# Design review: a minibinder for a DUF4276 protein

The target is a DUF4276 domain-containing protein from Bacteroidota.

Target sequence: MIQLYVGLIAEGTSDYLFLQPIIEKTLLTIAYECKGQVDIDVKKIECDKGSGFTDYVLNAAKTVKENFITMLIVHADADAGTAEHTYSYKINSAKVLLEQQNERDFCKNLIAIVPIQETESWMLADKNLFIEAVGTKKNESELNINGHPETFNNPKERIENAIRIGRCNMPKKLKNSLKITDLYSYLGQAMKVENLLSFKSYQDFNQNVRRELVKLNLLPENK

Starting minibinder: DFSKRDFVDVYLEDLEEYSSLSDEELREEIERNLRETFEGVEVKSVRREGDRVKARAAIKDKRLKRLKRRGIRELVLFFKSKGGRTIRYEVEIE

Computed backbone of the complex, before any changes:
């Protein structure tokens, strides 16, 4: 049994609530493909955020190393129709600086998770689960959530509108009782990661995890 | 105070590149790697056991005592060998 610990940092509480369960399920699936018996435990990292994304990553990598944690997952939203800018200007910039640091003091096994356009697009990966959580009989078209969520320009706004539309005929107290903030943990925990397989940004995350495990000689190379 | 040191058993793959090392040279390499992670490291013995190497070390590092209080008795560490391979150290905290 090989016990691995993986650290996680994200910008906000809502990102942790949704993404941590998704990450745990993804890592469990990949662990079955590793050499030997691998068990992976995800740890939320508490550290000084500093004065920007790179500072946050460096501080987290130091904290992770101090606690004998093997890899660090870092969250950043794509904030666009592709993740290219976030990888170029946030992720890769932080990686370059991290590579210059002392390996004794900093974890250099960095894994990016970069939802397109933001975390909220992944919350719509299972439309039926979302509709059930809203408590509505309206369908995807009526809620204006039909189509692939990575194509939505503002997924958070799309979800907020879908909640409003789905509950518009309820008594005023019930209509306003559900907010998007009530959905992050539930959808993250209930989501089957198979629903994310069509998401480019999830495929990239999956590949990022596999790449790091190959570097650690835990996963065979895949040609 | 040496009476407050923690003991660990370390298991790693017996790499082909180790065949040209004496037991003392192998002990020194393992000690060097462990000193990249822990304070107060002394490797007491090294033994080749089939396809694995077992080392026993004394370590004086407050973080090990903290791990033990949390019930954590096993760690996995990764190092680069001189031959450039990533090698896994499986550490058991006594």
């Amino acid at each position: 049994m090989i016990q691995l610990y993986v650290g996680l940092i994200a910008e906000g509480t809502s990102d942790y609530l949704f993404l941590q369960p998704i990450i745990e399920k993804t890592l469990l699936t990949i662990a079955y493909e590793c050499k030997g018996q691998v068990d992976i435990d995800v740890k939320k990292i508490e550290c000084d955020k500093g004065s920007g994304f790179t500072d946050y990553v460096l501080n987290a990598a130091k904290t992770v190393k101090e606690n004998f944690i093997t890899m660090l997952i870092v969250h950043a939203d794509a904030d666009a129709g592709t993740a290219e800018h976030t990888y170029s200007y946030k992720i890769n910039s932080a990686k370059v600086l991290l590579e210059q640091q002392n390996e004794r003091d900093f974890c250099k096994n960095l894994i990016a998770i970069v939802p397109i356009q933001e975390t909220e697009s992944w919350m719509l990966a299972d439309k039926n689960l979302f509709i059930e959580a809203v408590g509505t009989k309206k369908n995807e078209s009526e809620l204006n959530i039909n189509g692939h969520p990575e194509t939505f320009n503002n997924p958070k706004e799309r979800i907020e509108n879908a909640i409003r539309i789905g509950r518009c005929n309820m008594p005023k107290k019930l209509k306003n009782s559900l907010k998007i903030t009530d959905l992050y943990s539930y959808l993250g925990q209930a989501m089957k990661v198979e629903n994310l397989l069509s998401f480019k940004s999830y495929q990239d995350f999956n590949q990022n995890v596999r790449r790091e495990l190959v570097k650690l000689n835990l996963l065979p190379e895949n040609k | 105070d040496f009476s407050k040191r923690d003991f660990v058993d370390v298991y790693l793959e017996d790499l082909e590149e180790y065949s040209s090392l004496s037991d003392e040279e192998l002990r020194e390499e393992i000690e060097r790697n462990l000193r990249e992670t822990f304070e107060g490291v002394e490797v007491k013995s090294v033994r080749r056991e089939g396809d694995r190497v077992k080392a026993r070390a004394a370590i004086k590092d407050k973080r090990l005592k903290r791990l033990k209080r949390r019930g954590i008795r096993e760690l996995v560490l990764f190092f680069k060998s001189k031959g450039g391979r990533t090698i896994r150290y499986e550490v058991e905290i006594e």

All structures here, and all gains, losses and ties in binding, are computed rather than measured.

## 1. p.Glu74Gly

Binder Glu74, in strand 4, makes no consistent target contact. Set against the starting design, the glycine mutant is predicted to be a far weaker binder. It cannot be placed reliably on the target. Contacts do not explain this, though glycine's flexibility may destabilize the strand.

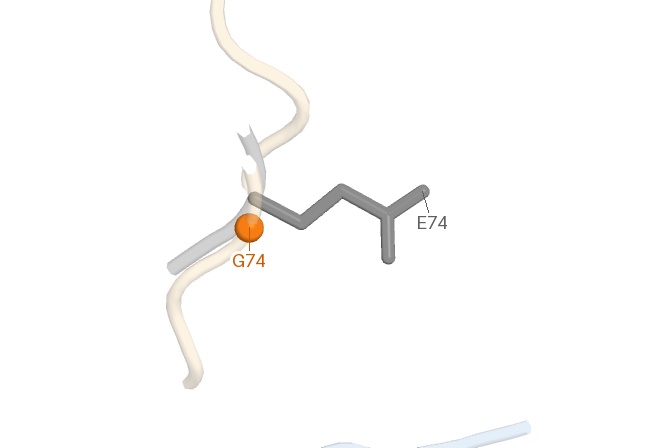
The p.Glu74Gly site (old side chain gray, new orange), with no target residue (blue in the close-ups) near enough to draw. Only one of the repeated predictions is pictured each time, with dashes for its possible hydrogen bonds; some don't hold up in repeat predictions, and the text doesn't count them.

## 2. p.Val76Asn

Binder Val76, in strand 4, rests against target Ile2 and Leu4. The substitution is computed to be strongly affinity-enhancing, and this mutant becomes the current lead. Asn76 still touches target Ile2 and hydrogen-bonds to the backbone of target Gln3, while binder Arg63 gains a bond to the backbone of target Glu66. The amide probably satisfies an exposed backbone group on the target strand, which valine cannot do.

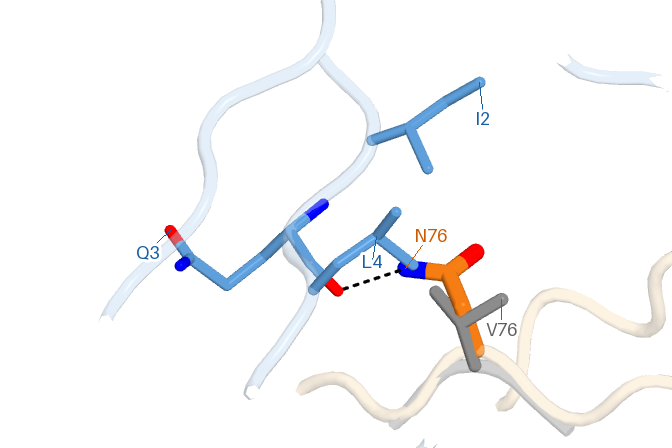
The p.Val76Asn site with target Ile2, Gln3 and Leu4.

## 3. p.Arg88Leu

Binder Arg88, in strand 5, lies against target Ile2. The leucine mutant is modelled as a worse binder than the current lead. Leu88 keeps that contact; binder Arg70 gains a hydrogen bond to target Asn67, while binder Arg63 loses its bond to target Glu66. The shorter side chain may shift how the binder sits.

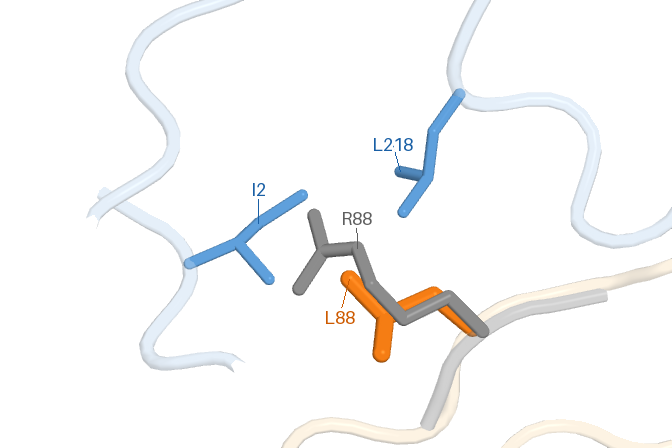
The p.Arg88Leu site with target Ile2 and Leu218.

## 4. p.Thr37Gln/p.Leu75Ile/p.Lys82Pro

Binder Thr37 (helix 2) and Leu75 (strand 4) touch target Phe68, while binder loop residue Lys82 has no lasting contact. Set against the current lead, this mutant is a stronger predicted binder, and all three substitutions carry forward.

Gln37 hydrogen-bonds to target Lys65, and Ile75 stays on Phe68, joined by binder Leu64. Binder Arg63 now leans on target Glu66 and moves its hydrogen bond to the backbone of target Arg104; binder Asn76 leaves target Ile2. Glutamine's reach may help, but no substitution can be credited alone.

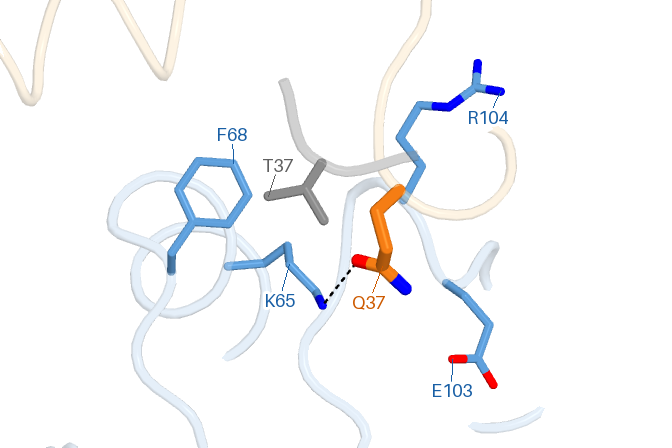
The p.Thr37Gln site with target Lys65, Phe68, Glu103 and Arg104.

## 5. p.Arg63Asp

Binder Arg63, in helix 3, touches target Glu66 and Phe68 and bonds to the backbone of target Arg104. The substitution is predicted to be affinity-reducing. Asp63 retains only Phe68. Binder Gln37 gains contact with that ring and binder Arg66 bonds to the Glu66 backbone, but binder Leu64 and Thr86 lose packing against target Phe68 and Asn217, respectively. Aspartate is probably too short to replace arginine.

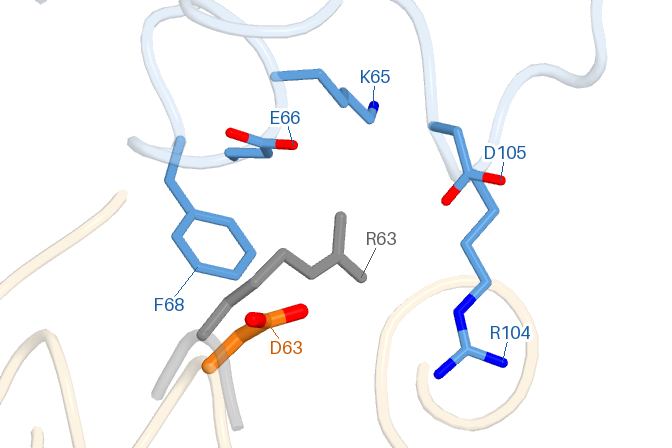
The p.Arg63Asp site with target Glu66, Phe68, Arg104 and Asp105.

## 6. p.Leu67Lys

Binder Leu67, in helix 3, sits against target Phe68. The lysine mutant is expected to bind worse than the current lead. Lys67 keeps Phe68 and bonds to the backbone of target Asn67, but binder Leu64 and Leu77 leave the ring, and binder Arg70 loses its Asn67 bond. A charge likely disrupts the nonpolar cluster by more than the new bond repays.

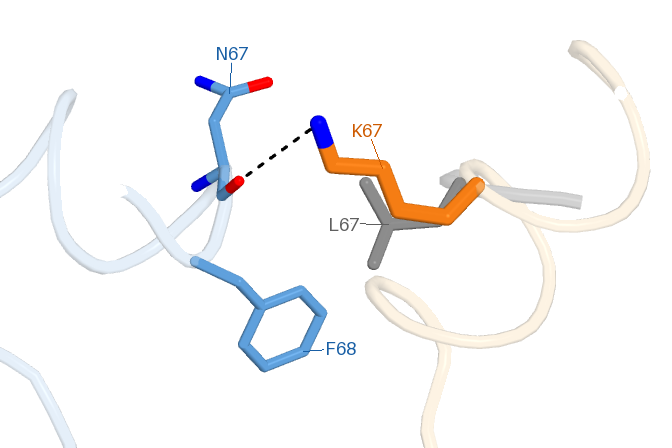
The p.Leu67Lys site with target Asn67 and Phe68.

## 7. p.Glu36Ile/p.Leu77Lys/p.Arg88Trp

Binder Glu36 (helix 2) grazes target Glu103 and Arg104; binder Leu77 (strand 4) and Arg88 touch target Phe68 and Ile2, respectively. Set against the current lead, this mutant is a much weaker predicted binder.

Ile36 remains peripheral, and Trp88 adds contacts with target Leu216 and Leu218. However, Lys77 sits near like-charged target Lys65, as does binder Glu39 near target Asp105. Binder Asn76 and Phe78 lose target Leu4, and Phe78 also loses target Thr70. Repulsion or tryptophan's bulk could be responsible; the effects are not separated.

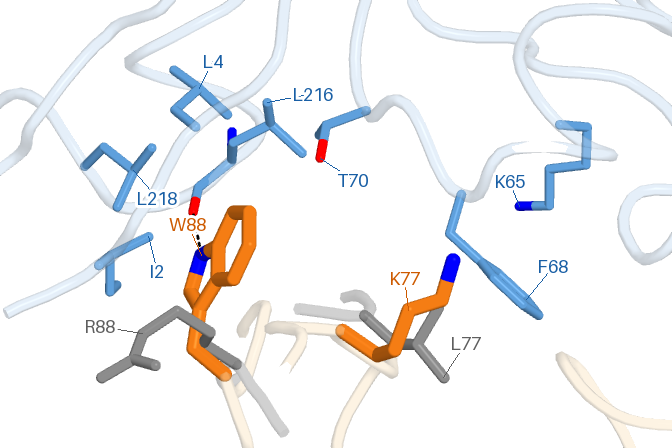
The p.Leu77Lys/p.Arg88Trp sites with target Ile2, Lys65, Phe68, Leu216 and Leu218.

## 8. p.Arg63Val

Binder Arg63 spans target Glu66, Phe68 and Arg104. Valine here is computed to be affinity-reducing. Like aspartate, it keeps only Phe68; binder Leu64 leaves the ring, and binder Arg66 bonds to the Glu66 backbone. Since a neutral replacement also suffers, losing arginine's reach or positive charge is a likelier cause than acidity alone.

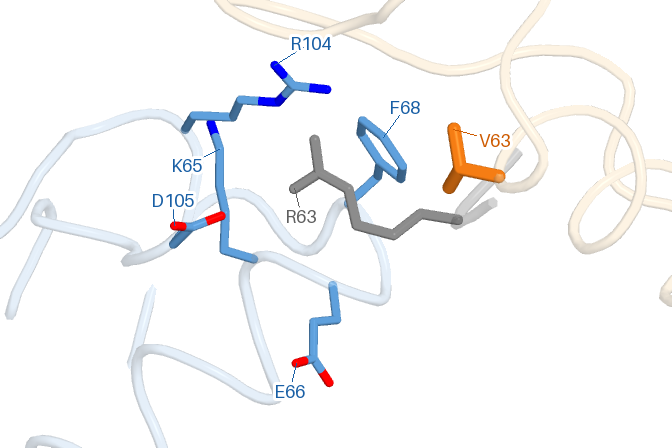
The p.Arg63Val site with target Glu66, Phe68 and Arg104.

## 9. p.Asn76His

Binder Asn76 bonds to the backbone of target Gln3 and touches target Leu4. The histidine mutant is modelled as a far worse binder than the current lead. His76 contacts target Ile2 and Leu4 without the hydrogen bond, and binder Leu64 loses target Phe68. Valine made the same contacts, suggesting that packing cannot replace this bond.

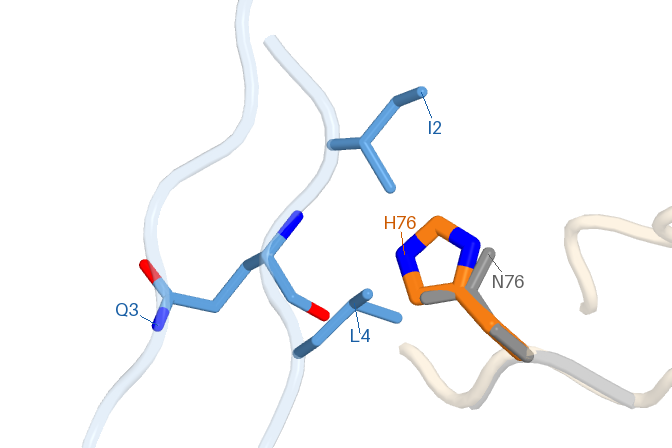
The p.Asn76His site with target Ile2, Gln3 and Leu4.

## 10. p.Gln37Asn

Binder Gln37 hydrogen-bonds to target Lys65. Compared with the current lead, the asparagine mutant is a weaker predicted binder. The bond survives, but binder Leu64 and Leu77 lose target Phe68. Holding it with a shorter side chain may pull the surrounding packing out of place.

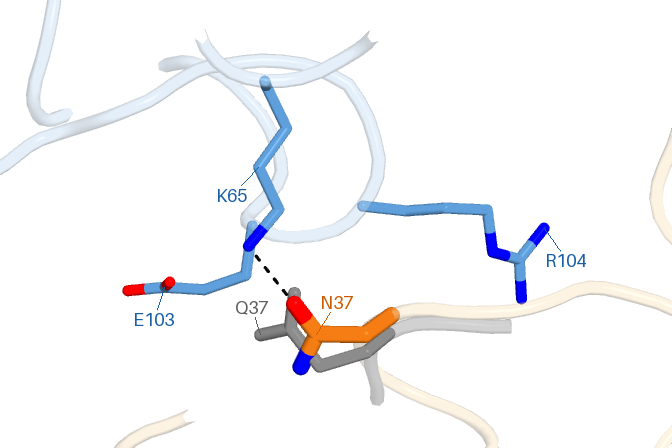
The p.Gln37Asn site with target Lys65, Glu103 and Arg104.

## 11. p.Arg27Ala

Binder Arg27, in helix 2, has no regular target partner. The substitution is predicted to be affinity-neutral and is not kept. Ala27 has no partner either, consistent with a position outside the interface.

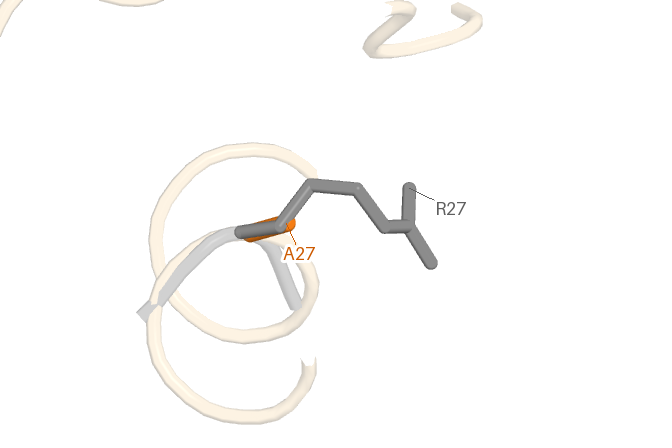
The p.Arg27Ala site, with no target residue close enough to show.

## 12. p.Thr86Tyr

Binder Thr86, in strand 5, touches target Leu216 and Asn217, bonds to the backbone of target Lys215, and bonds through its own backbone to Asn217. The tyrosine mutant is expected to bind worse than the current lead. Tyr86 rests on Lys215 and Leu216 with neither bond. Binder Arg63 also loses its bond to target Arg104, and binder Leu64 and Asn76 lose packing. The large ring probably cannot place its hydroxyl where threonine does.

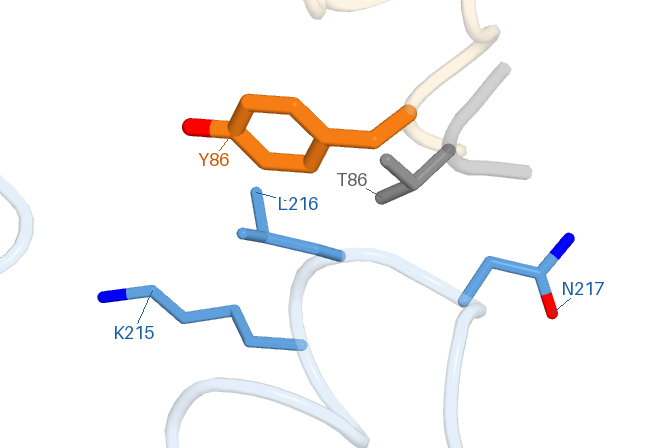
The p.Thr86Tyr site with target Lys215, Leu216 and Asn217.

## 13. p.Ile87Leu

Binder Ile87, in strand 5, makes no sustained target contact. Set against the current lead, the leucine mutant is an equivalent predicted binder and is not adopted. Leu87 is similarly uninvolved, probably because this strand position faces away from the target.

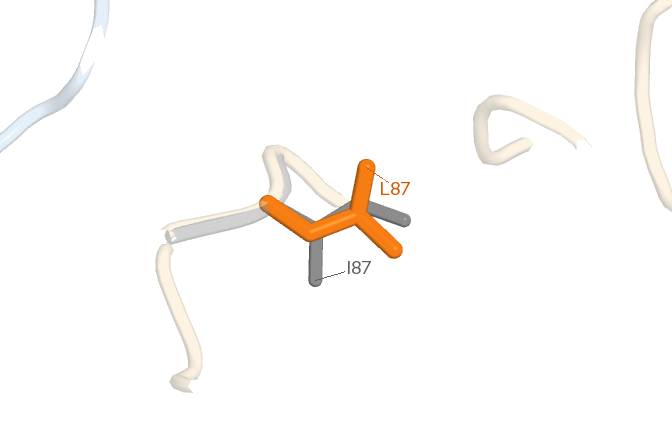
The p.Ile87Leu site, with no target residue within drawing range.

## 14. p.Phe38Ile

Binder Phe38, in the loop after helix 2, contacts target Phe68. The substitution is computed to be affinity-enhancing and joins the current lead. Ile38 keeps Phe68, binder Glu36 gains a backbone-to-backbone hydrogen bond with target Arg104, and binder Gln37 settles against target Lys65. The smaller side chain may let this segment approach more closely, although binder Glu39 now nears like-charged target Asp105.

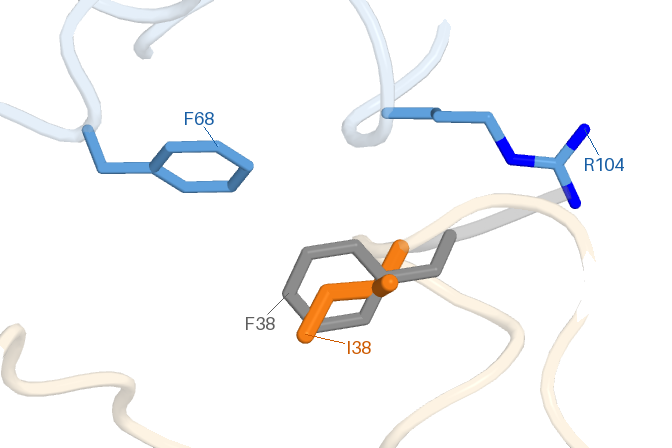
The p.Phe38Ile site with target Phe68 and Arg104.

## 15. p.Asp61Pro

Binder loop residue Asp61 only brushes target Phe68. The proline mutant is modelled as a much worse binder than the current lead. Pro61 has no stable contact. Binder Ile72 and Glu74 engage target Tyr5 and Gln3, while binder Glu39 and Arg63 lose packing against target Arg104 and Glu66, respectively. Proline may reshape the approach to helix 3 and tilt the binder.

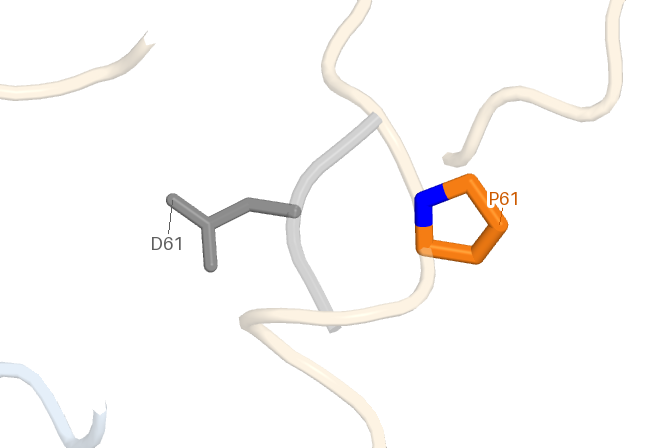
The p.Asp61Pro site, with the previous binder overlaid on the new pose and no target residue near enough to draw.

## 16. p.Ile75Phe

Binder Ile75 touches target Phe68. Beside the current lead, the phenylalanine mutant is an equivalent predicted binder, so isoleucine stays. Phe75 makes the same contact, suggesting room for different hydrophobic shapes.

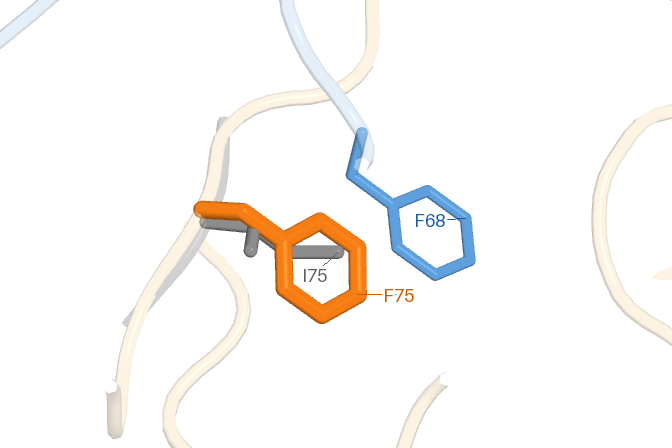
The p.Ile75Phe site with target Phe68.

## 17. p.Arg85Glu

Binder Arg85, in strand 5, just reaches target Asn217. The substitution is predicted to be affinity-neutral and is not retained. Glu85 is equally marginal, so charge probably matters little here.

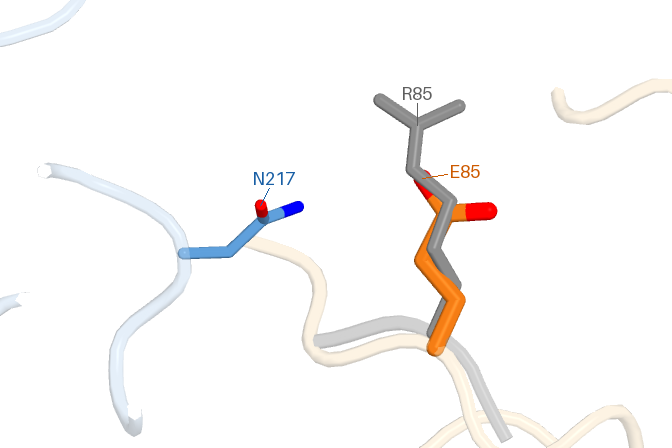
The p.Arg85Glu site with target Asn217.

## What the predictions favor

The best design is mutant 14, carrying p.Thr37Gln/p.Phe38Ile/p.Leu75Ile/p.Val76Asn/p.Lys82Pro. It is predicted to bind far better than the start, with a confidently modelled interface.

Final sequence: DFSKRDFVDVYLEDLEEYSSLSDEELREEIERNLREQIEGVEVKSVRREGDRVKARAAIKDKRLKRLKRRGIREINLFFKSPGGRTIRYEVEIE

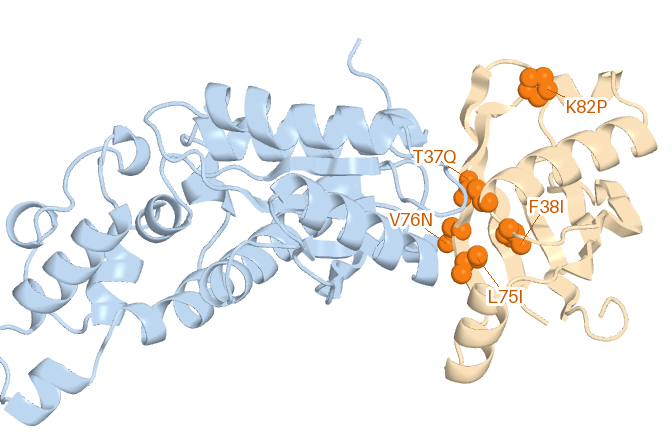
The final complex, with the target pale blue, the binder pale orange and side chains differing from the start as orange spheres.

The predictions favor a nonpolar pocket around target Phe68, formed by binder Ile38, Leu64, Leu67, Ile75 and Leu77. Isoleucine is preferred to phenylalanine at 38, whereas 75 accepts either. Binder Phe78, never varied, covers a second patch at target Leu4, Thr70, Leu216 and Leu218.

Around these patches, they favor polar binder side chains of suitable length: Asn76 for the target Gln3 backbone, Thr86 for the target Lys215 backbone, Gln37 for target Lys65 and Arg63 for the target Arg104 backbone. Against target Ile2, binder Arg88 is preferred to leucine.

On the binder, they argue against glycine at 74 and proline at 61, despite scant contact there, and against lysine at 67 (possibly also 77), shorter residues at 37 or 63, and the rings tried at 76 and 86. Binder positions 27, 85 and 87 tolerate the substitutions tried, with no predicted gain.